Side-chain replacements in an antibody Fv against a DUF952 protein

The target was a DUF952 domain-containing protein from the Terrabacteria group, possibly a single domain of it. The modelled site covered strands and loops near its C-terminus, plus part of a helix.

Target: MAFDRSATGLMHSTFHLVPRDTWLAREAGVLPAEPYVAASLVTEGFVHCTDGLDELGPTFDRHYSSDPAAFFALTIDLDALDVPWRFDAPGSPYPHIYGPIIRSAILYCSRVDRTPDGRFAGLEPVSEHS

Starting Fv: VH: EVQLLESGPELVRLGASVKVSCKASGYTFTGYYMYWVKQSHGKSLEWIGYIYPGDGFTSYNQKFKGKATLTVDKSSSTAFMHLNSLTSEDSAVYYCARSGITESTSYPFAYWGQGTSVTVSS VL: DIVMTQAAPSVPVTPGESVSISCRSSKSLYHELFGNMLYWFLQRPGQSPQLLIYRASNRVSGVPDRFSGSGSGTAFTLRISKVEAEDVGVYYCMQQDGDLYTFGGGTKLDVK

Modelled complex:
Amino acid sequence: MAFDRSATGLMHSTFHLVPRDTWLAREAGVLPAEPYVAASLVTEGFVHCTDGLDELGPTFDRHYSSDPAAFFALTIDLDALDVPWRFDAPGSPYPHIYGPIIRSAILYCSRVDRTPDGRFAGLEPVSEHS
Amino acid sequence: EVQLLESGPELVRLGASVKVSCKASGYTFTGYYMYWVKQSHGKSLEWIGYIYPGDGFTSYNQKFKGKATLTVDKSSSTAFMHLNSLTSEDSAVYYCARSGITESTSYPFAYWGQGTSVTVSS
Amino acid sequence: DIVMTQAAPSVPVTPGESVSISCRSSKSLYHELFGNMLYWFLQRPGQSPQLLIYRASNRVSGVPDRFSGSGSGTAFTLRISKVEAEDVGVYYCMQQDGDLYTFGGGTKLDVK
């Protein structure tokens, strides 16, 4: 059974990590109307997300610290989705989104800054027009 | 110690081009964004753009698209800004600057070069 | 297009006194994830700009405690307590909107 962490009535946002060049190639200077389809939706059946900045760094380090690509973090409003999402384990900070992400649910795009060793150093916002 | 050393003053003619360099030391050059800033005499500062030296990714202030081109040479830890088709409006001091880092975010313009004066003459 | 306004082109001060420098933006600089996206710089005569305050109220390491930033939304203040001779120069605010940056026009701190 999935756990709903939005029961408090507050907007529930989460982060999704995406390679910068994959995201920018899709955006090609113009924001498309079509929902965003993450690679994992095709290969695994859901989109990987992480709740909270304090969890995002360790998550990035586990999966991408040795990956030379630059990354963006998308901030997603889970309450704005038109597809199901859930936590698949009790207390997990990793909601899974079971479908494409409509554009209106993507609140912010941020670049991932890294230490020289490739680890997460922080986020900086990016303009949707850059 | 982080240091950004810019190239020396340039006196150039209208319509010519100029290339300003910024040599970085004291840190891993490819791991930090490099910003460029213009300061016209007696006026405020204007952000030109930034470059990520790790892969050469650039982003520009719309005002400077077509005017400025940012590049890097990783082997010499040097960032470059090329200005084309110079006019009197391009006379200014140009700075390179590097980001700083906190625990979970970074912030722009934390470390600055000494500035390069560019004077465009008729 | 965000306009950054520093209404006072100069502010007179006597050494040892406190002074406040104001900065206003044409729209709110508050970001739900990052807070207030406002920065303060000092440019001493003949020198490069120096970042003093990031995200409205955070002092950069090594900046003296006499510098403090406050404000939110559209109105921000840099306060310098007990001004010293080395504090002379032009103070600039800057806003960050995504990865776009706009500086204010500057406020010169006139000693005496």

Every structure here was computed, and each effect reflects a prediction model's rating of the interface, not a measurement. Numbering runs sequentially along each chain. Binder residues carry VH or VL, and all others belong to the target.

Initially, VH covered Arg20, Leu24, Arg111, Asp113 and Pro116, while VL covered Phe15, Tyr108 and the stretch from Leu123 to Ser127. Each design was built on, and compared with, the best so far: the incumbent.

1. With VH p.Thr105Gly / VL p.His31Asn / VL p.Gln96Arg, the Fv was predicted to bind far worse. VL Gln96 had hydrogen-bonded to Glu124 and rested on Pro125, and VL His31 had lain against Tyr108. Arginine might have been too bulky despite its complementary charge, but no reliable pose emerged to show this.

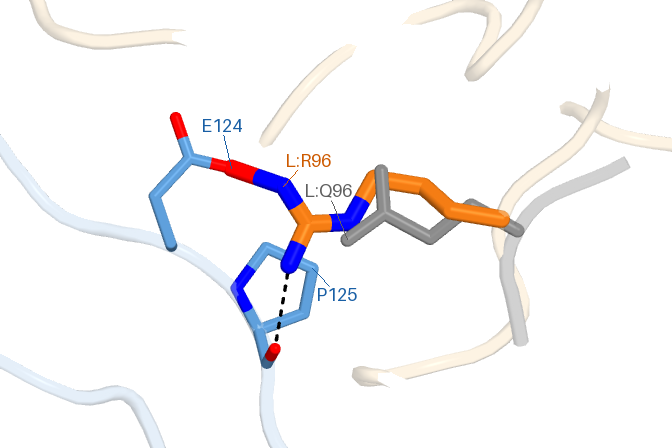
VL p.Gln96Arg beside Glu124 and Pro125, with the old side chain gray, the new one orange and target residues blue. Throughout, dashed lines are the polar contacts of just the one model drawn; the discussion ignores those that don't recur across predictions.

2. For VH p.Phe57Glu / VL p.Gly98Phe, predicted binding deteriorated sharply. The Fv could not be placed with confidence. Glutamate removed the ring covering Arg20 and Leu24, while phenylalanine added bulk where VL Gly98 had skimmed Pro125 through Ser127. Either could have been responsible.

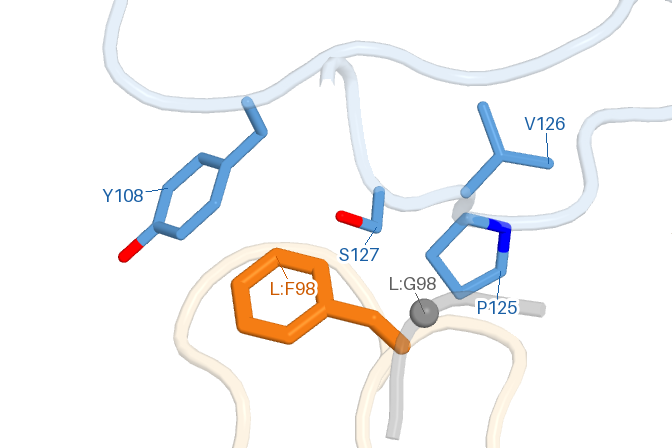
VL p.Gly98Phe with Tyr108, Pro125, Val126 and Ser127.

3. VH p.Asp55Pro / VL p.Glu32Gly / VL p.Asp99Lys greatly weakened modelled binding. VH Asp55 had formed a salt bridge with Arg20, VL Glu32 had hydrogen-bonded to Tyr108, and VL Asp99 to the Ser127 backbone and Ser130. Removing these acids plausibly cost those bonds, though the new pose was too uncertain to tell.

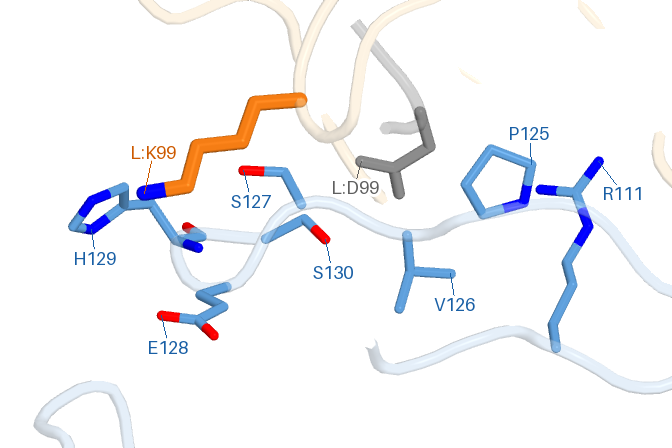
VL p.Asp99Lys overlaid on the incumbent's pose, near Val126, Ser127 and Ser130.

4. With VH p.Ser104Asn / VH p.Tyr107Gly / VL p.Leu33Ser, computed binding went down steeply. VL Leu33 had sat against Phe15, and the VH Tyr107 backbone had bonded to Glu124. Lost hydrophobic contact or a floppier CDR-H3 could explain why no dependable pose remained.

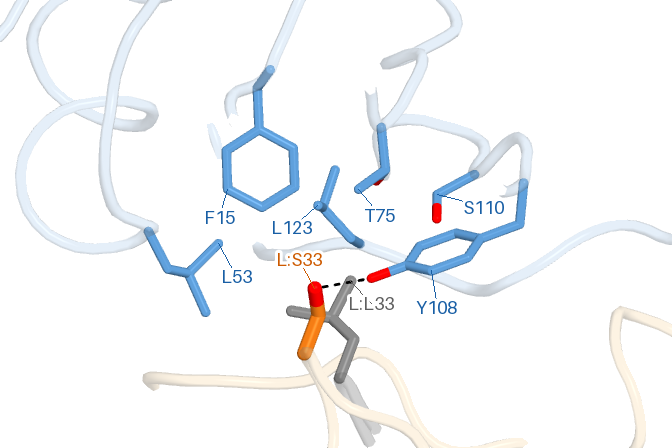
VL p.Leu33Ser with Phe15, Leu53 and Tyr108.

5. Under VH p.Tyr107Ala / VL p.Asp99Arg, recognition was predicted to deteriorate severely. Again the placement was unresolved. Alanine can still make a backbone bond to Glu124, but arginine's side chain cannot accept hydrogen bonds as aspartate's does. That cast suspicion on VL position 99 without isolating it.

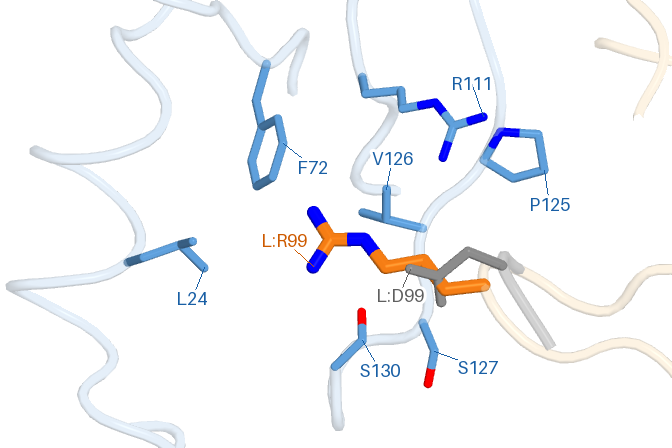
VL p.Asp99Arg overlaid on the incumbent's pose, near Val126, Ser127 and Ser130.

6. With VH p.Thr105Ile, binding was expected to be better, and this became the incumbent. Threonine had grazed Ala121, Gly122 and Leu123, and isoleucine grazed only Ala121 and Gly122. Glu124 also lost its bond to the VH Tyr107 backbone and its salt bridge with VL Arg55, so the contacts did not explain the gain.

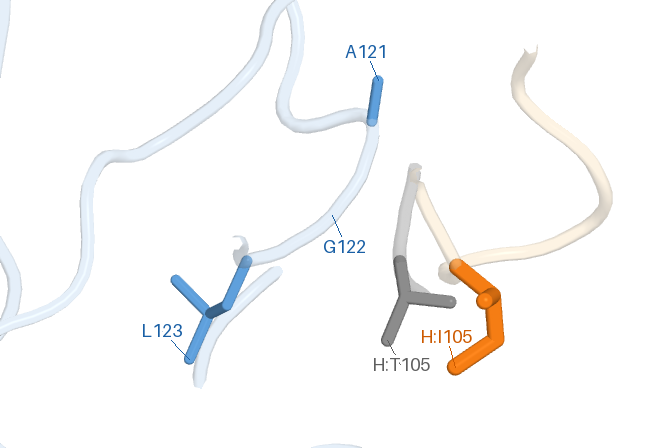
VH p.Thr105Ile with Ala121, Gly122 and Leu123.

7. The VH p.Tyr32Met / VH p.Gly54Ser variant was predicted to bind better, and both replacements were kept. VH position 32 traded packing against Pro116 for a light touch on Arg114. VH Ser54 just reached Pro68, where glycine had made no lasting contact, and VH Tyr52 settled onto Ala70. CDR-H2 may have seated more closely, although VH Asp55 was near the like-charged Asp21.

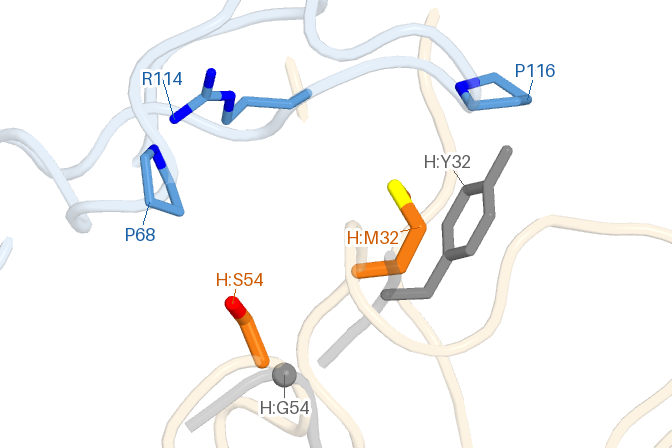
VH p.Tyr32Met / VH p.Gly54Ser with Pro68, Arg114 and Pro116.

8. For VH p.Tyr50Glu / VL p.His31Tyr / VL p.Leu33Thr, modelled binding deteriorated greatly. VH Glu50 gained a salt bridge with Arg111, VL Tyr31 reached Pro125, and VL Thr33 hydrogen-bonded to Tyr108. However, the bonds from VL Glu32 to Tyr108 and VL Asp99 to Ser127 disappeared. The new contacts may have displaced a better arrangement.

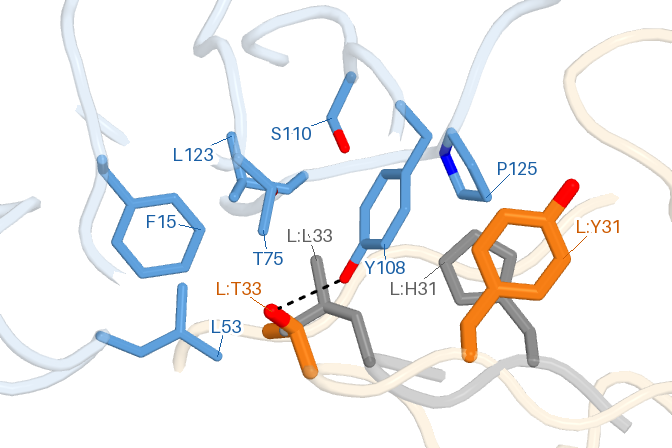
VL p.Leu33Thr / VL p.His31Tyr with Phe15, Leu53, Tyr108 and Pro125.

9. VH p.Met32Tyr weakened predicted binding. The restored tyrosine brushed Pro116 where methionine had brushed Arg114, and VL Tyr101 gained a hydrogen bond to Glu124. Because VH Ser54 stayed, this isolated a preference for methionine, though the contacts gave no clear reason.

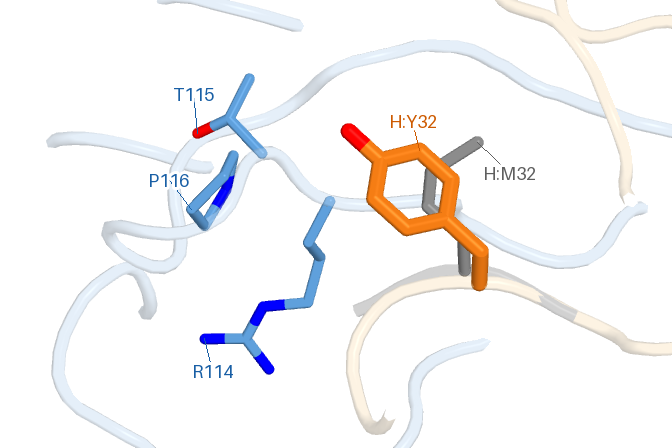
VH p.Met32Tyr with Arg114, Thr115 and Pro116.

10. With VH p.Ser54Asn / VH p.Ile105Thr / VH p.Pro108Ser, computed binding went up, giving a new incumbent. Glancing contacts became hydrogen bonds: VH Asn54 to the Pro68 backbone, VH Thr105 backbone to backbone with Ala121, and VH Ser108 to Glu124. VL Arg55 also bonded to the Leu123 backbone. Removing proline perhaps let CDR-H3 adjust, but no replacement earned individual credit, including the reversal of design 6.

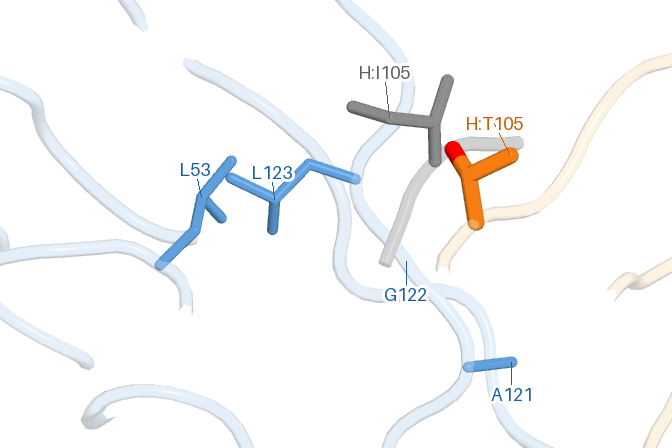
VH p.Ile105Thr with Ala121, Gly122 and Leu123.

11. Under VH p.Thr28Tyr / VH p.Tyr50Arg / VL p.Met37Ile, recognition was expected to deteriorate sharply. No trustworthy pose resulted. VH Thr28 had contacted Pro116 and VL Met37 had contacted Pro125, so packing may have suffered. The arginine also added positive charge near Arg111.

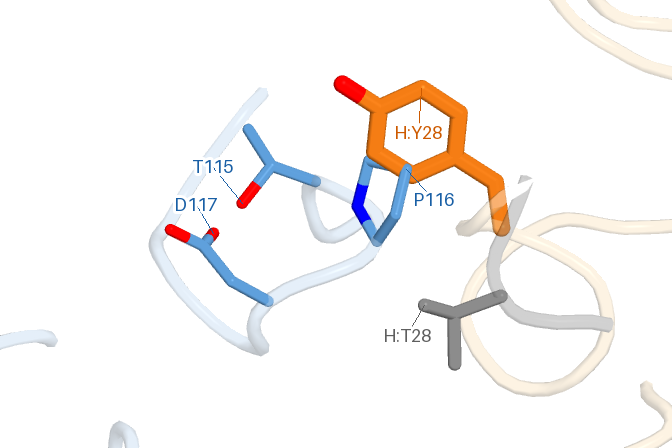
VH p.Thr28Tyr overlaid on the incumbent's pose, near Thr115, Pro116 and Asp117.

12. With VH p.Tyr33Phe / VL p.Phe34Tyr / VL p.Tyr101Glu, predicted binding was much poorer. VH Phe33 still lay against Arg111, but VL Tyr34 no longer packed against Glu124, and VL Glu101 lost tyrosine's faint contact with it. The VL Arg55 salt bridge went too, as did VL Asp99 contacts with Val126 and the Ser127 backbone. Repulsion between the new acid and Glu124 was one possible cause.

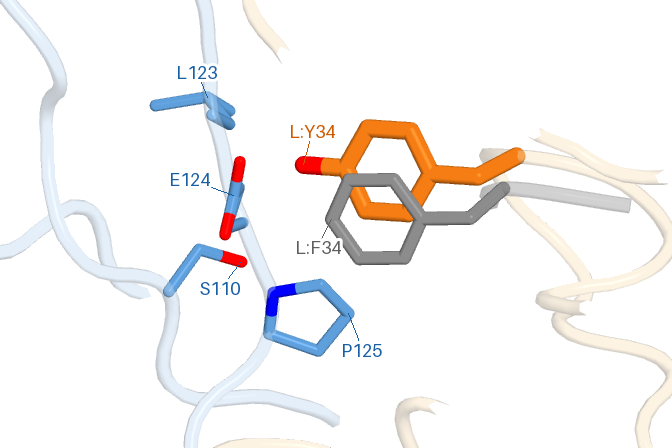
VL p.Phe34Tyr with Ser110, Leu123, Glu124 and Pro125.

13. With VH p.Tyr50Arg alone, the Fv was predicted to bind far worse. Tyrosine had only skimmed Arg111, yet arginine left no credible pose, plausibly through charge repulsion or crowding. This replacement could have sufficed to sink design 11, though that did not clear its companions.

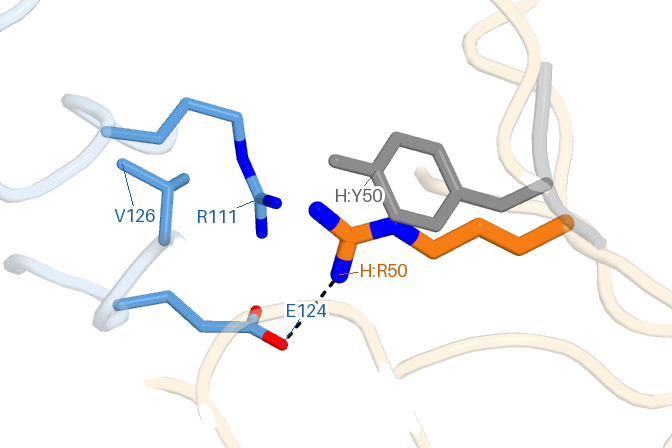
VH p.Tyr50Arg with Arg111, Glu124 and Val126.

14. For VH p.Ser108Lys / VL p.His31Val / VL p.Gly98Asn, computed binding deteriorated heavily. VH Lys108 formed salt bridges with Asp113 and Glu124 but sat near Arg111, and VL Asn98 packed against Pro125 and Val126. Meanwhile, VL Val31 and VL Glu32 both lost hold of Tyr108. That loss and the charge conflict may have outweighed the gains.

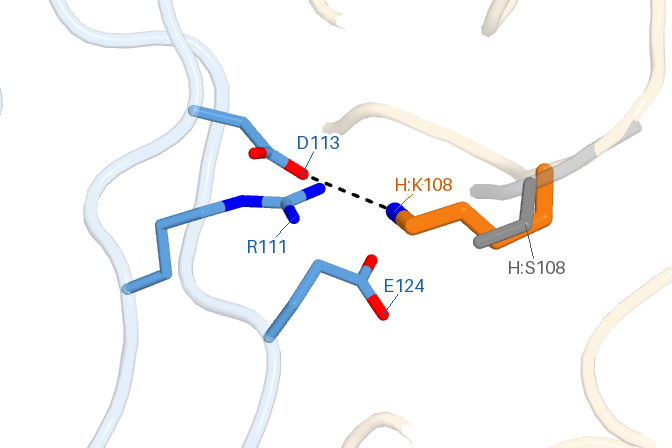
VH p.Ser108Lys with Arg111, Asp113 and Glu124.

15. VH p.Thr28Val had essentially no effect on predicted binding, and the incumbent stayed. Valine rested on Pro116 as the similarly shaped threonine had, although VH Met32 lost its own packing there. The hydroxyl therefore seemed dispensable.

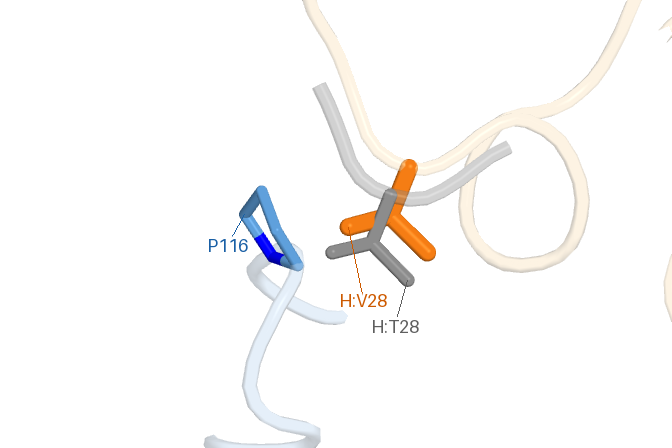
VH p.Thr28Val with Pro116.

16. With VL p.Phe34Tyr alone, modelled binding went down. The ring still covered Leu123, Glu124 and Pro125 and gained a hydrogen bond to Ser110, but VL Arg55 lost its bond to the Leu123 backbone. Accommodating the hydroxyl perhaps cost more than it returned. The drop was smaller than in design 12, suggesting the other replacements there had added harm.

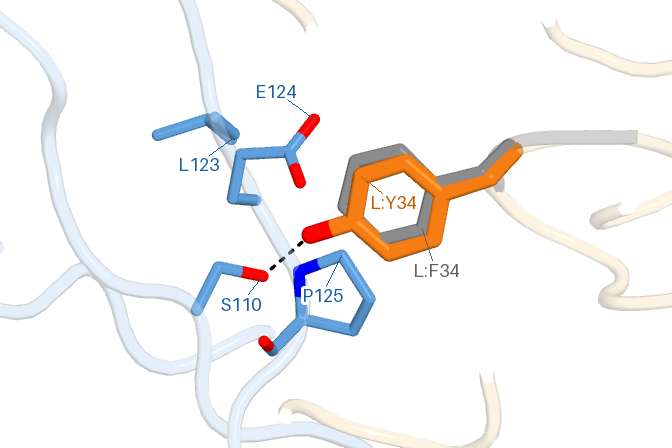
VL p.Phe34Tyr beside Ser110 and Leu123 through Pro125.

17. Under VH p.Asn54Asp / VH p.Ser99Gln / VH p.Thr105Phe, recognition was predicted to deteriorate. VH Gln99 gained a hydrogen bond to Asp113, but the bonds to the Pro68 and Ala121 backbones vanished, along with packing against Ala70 and Thr115. These losses probably dominated, though no single replacement could be blamed.

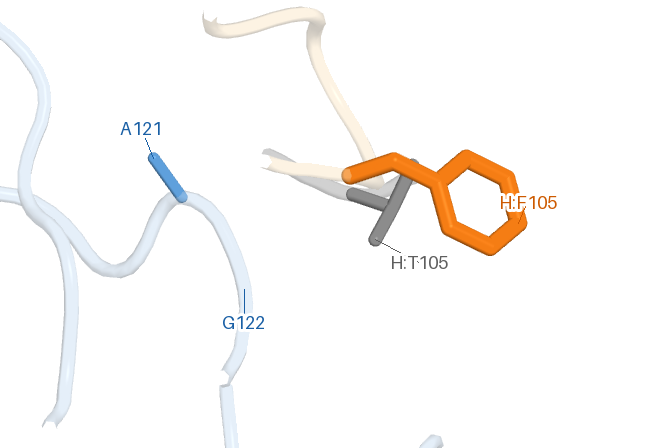
VH p.Thr105Phe with Ala121 and Gly122.

Design 10 was the best overall, with predicted binding far better than at the start. Its net replacements were VH p.Tyr32Met / VH p.Gly54Asn / VH p.Pro108Ser, since VH position 105 had returned to threonine.

Final Fv: VH: EVQLLESGPELVRLGASVKVSCKASGYTFTGMYMYWVKQSHGKSLEWIGYIYPNDGFTSYNQKFKGKATLTVDKSSSTAFMHLNSLTSEDSAVYYCARSGITESTSYSFAYWGQGTSVTVSS VL: DIVMTQAAPSVPVTPGESVSISCRSSKSLYHELFGNMLYWFLQRPGQSPQLLIYRASNRVSGVPDRFSGSGSGTAFTLRISKVEAEDVGVYYCMQQDGDLYTFGGGTKLDVK

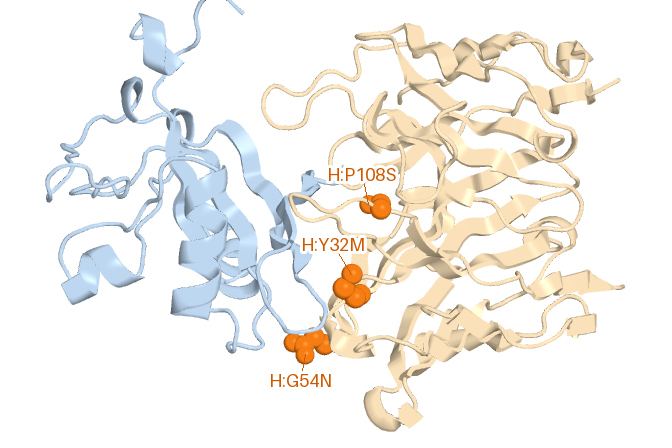
The final complex, with the target pale blue, the binder pale orange and side chains that differ from the start as orange spheres.

For this target, the predictions favored VH Met32 beside Pro116 and VL Phe34 over Leu123 through Pro125, each preferred to tyrosine when tested alone. As a group, they favored the modest, neutral polar residues VH Asn54, VH Thr105 and VH Ser108, bonding to Pro68, Ala121 and Glu124. VH position 28 took threonine or valine.

The favored interface also kept aromatics at VH Tyr33 and VH Tyr35 on Arg111 and VH Phe57 on the helix, with VL Leu33 on Phe15. Its polar partners included VH Asp55 for Arg20, VL His31 and VL Glu32 for Tyr108, VL Arg55 and VL Gln96 for Glu124, and VL Asp99 for Ser127, though none of these was tested singly.

The clearest thing to avoid was arginine at VH position 50, near Arg111. Combinations that put a base at VL position 99 or disturbed the contacts around Tyr108 also fared poorly in the predictions, and a new salt bridge did not by itself signal a better design.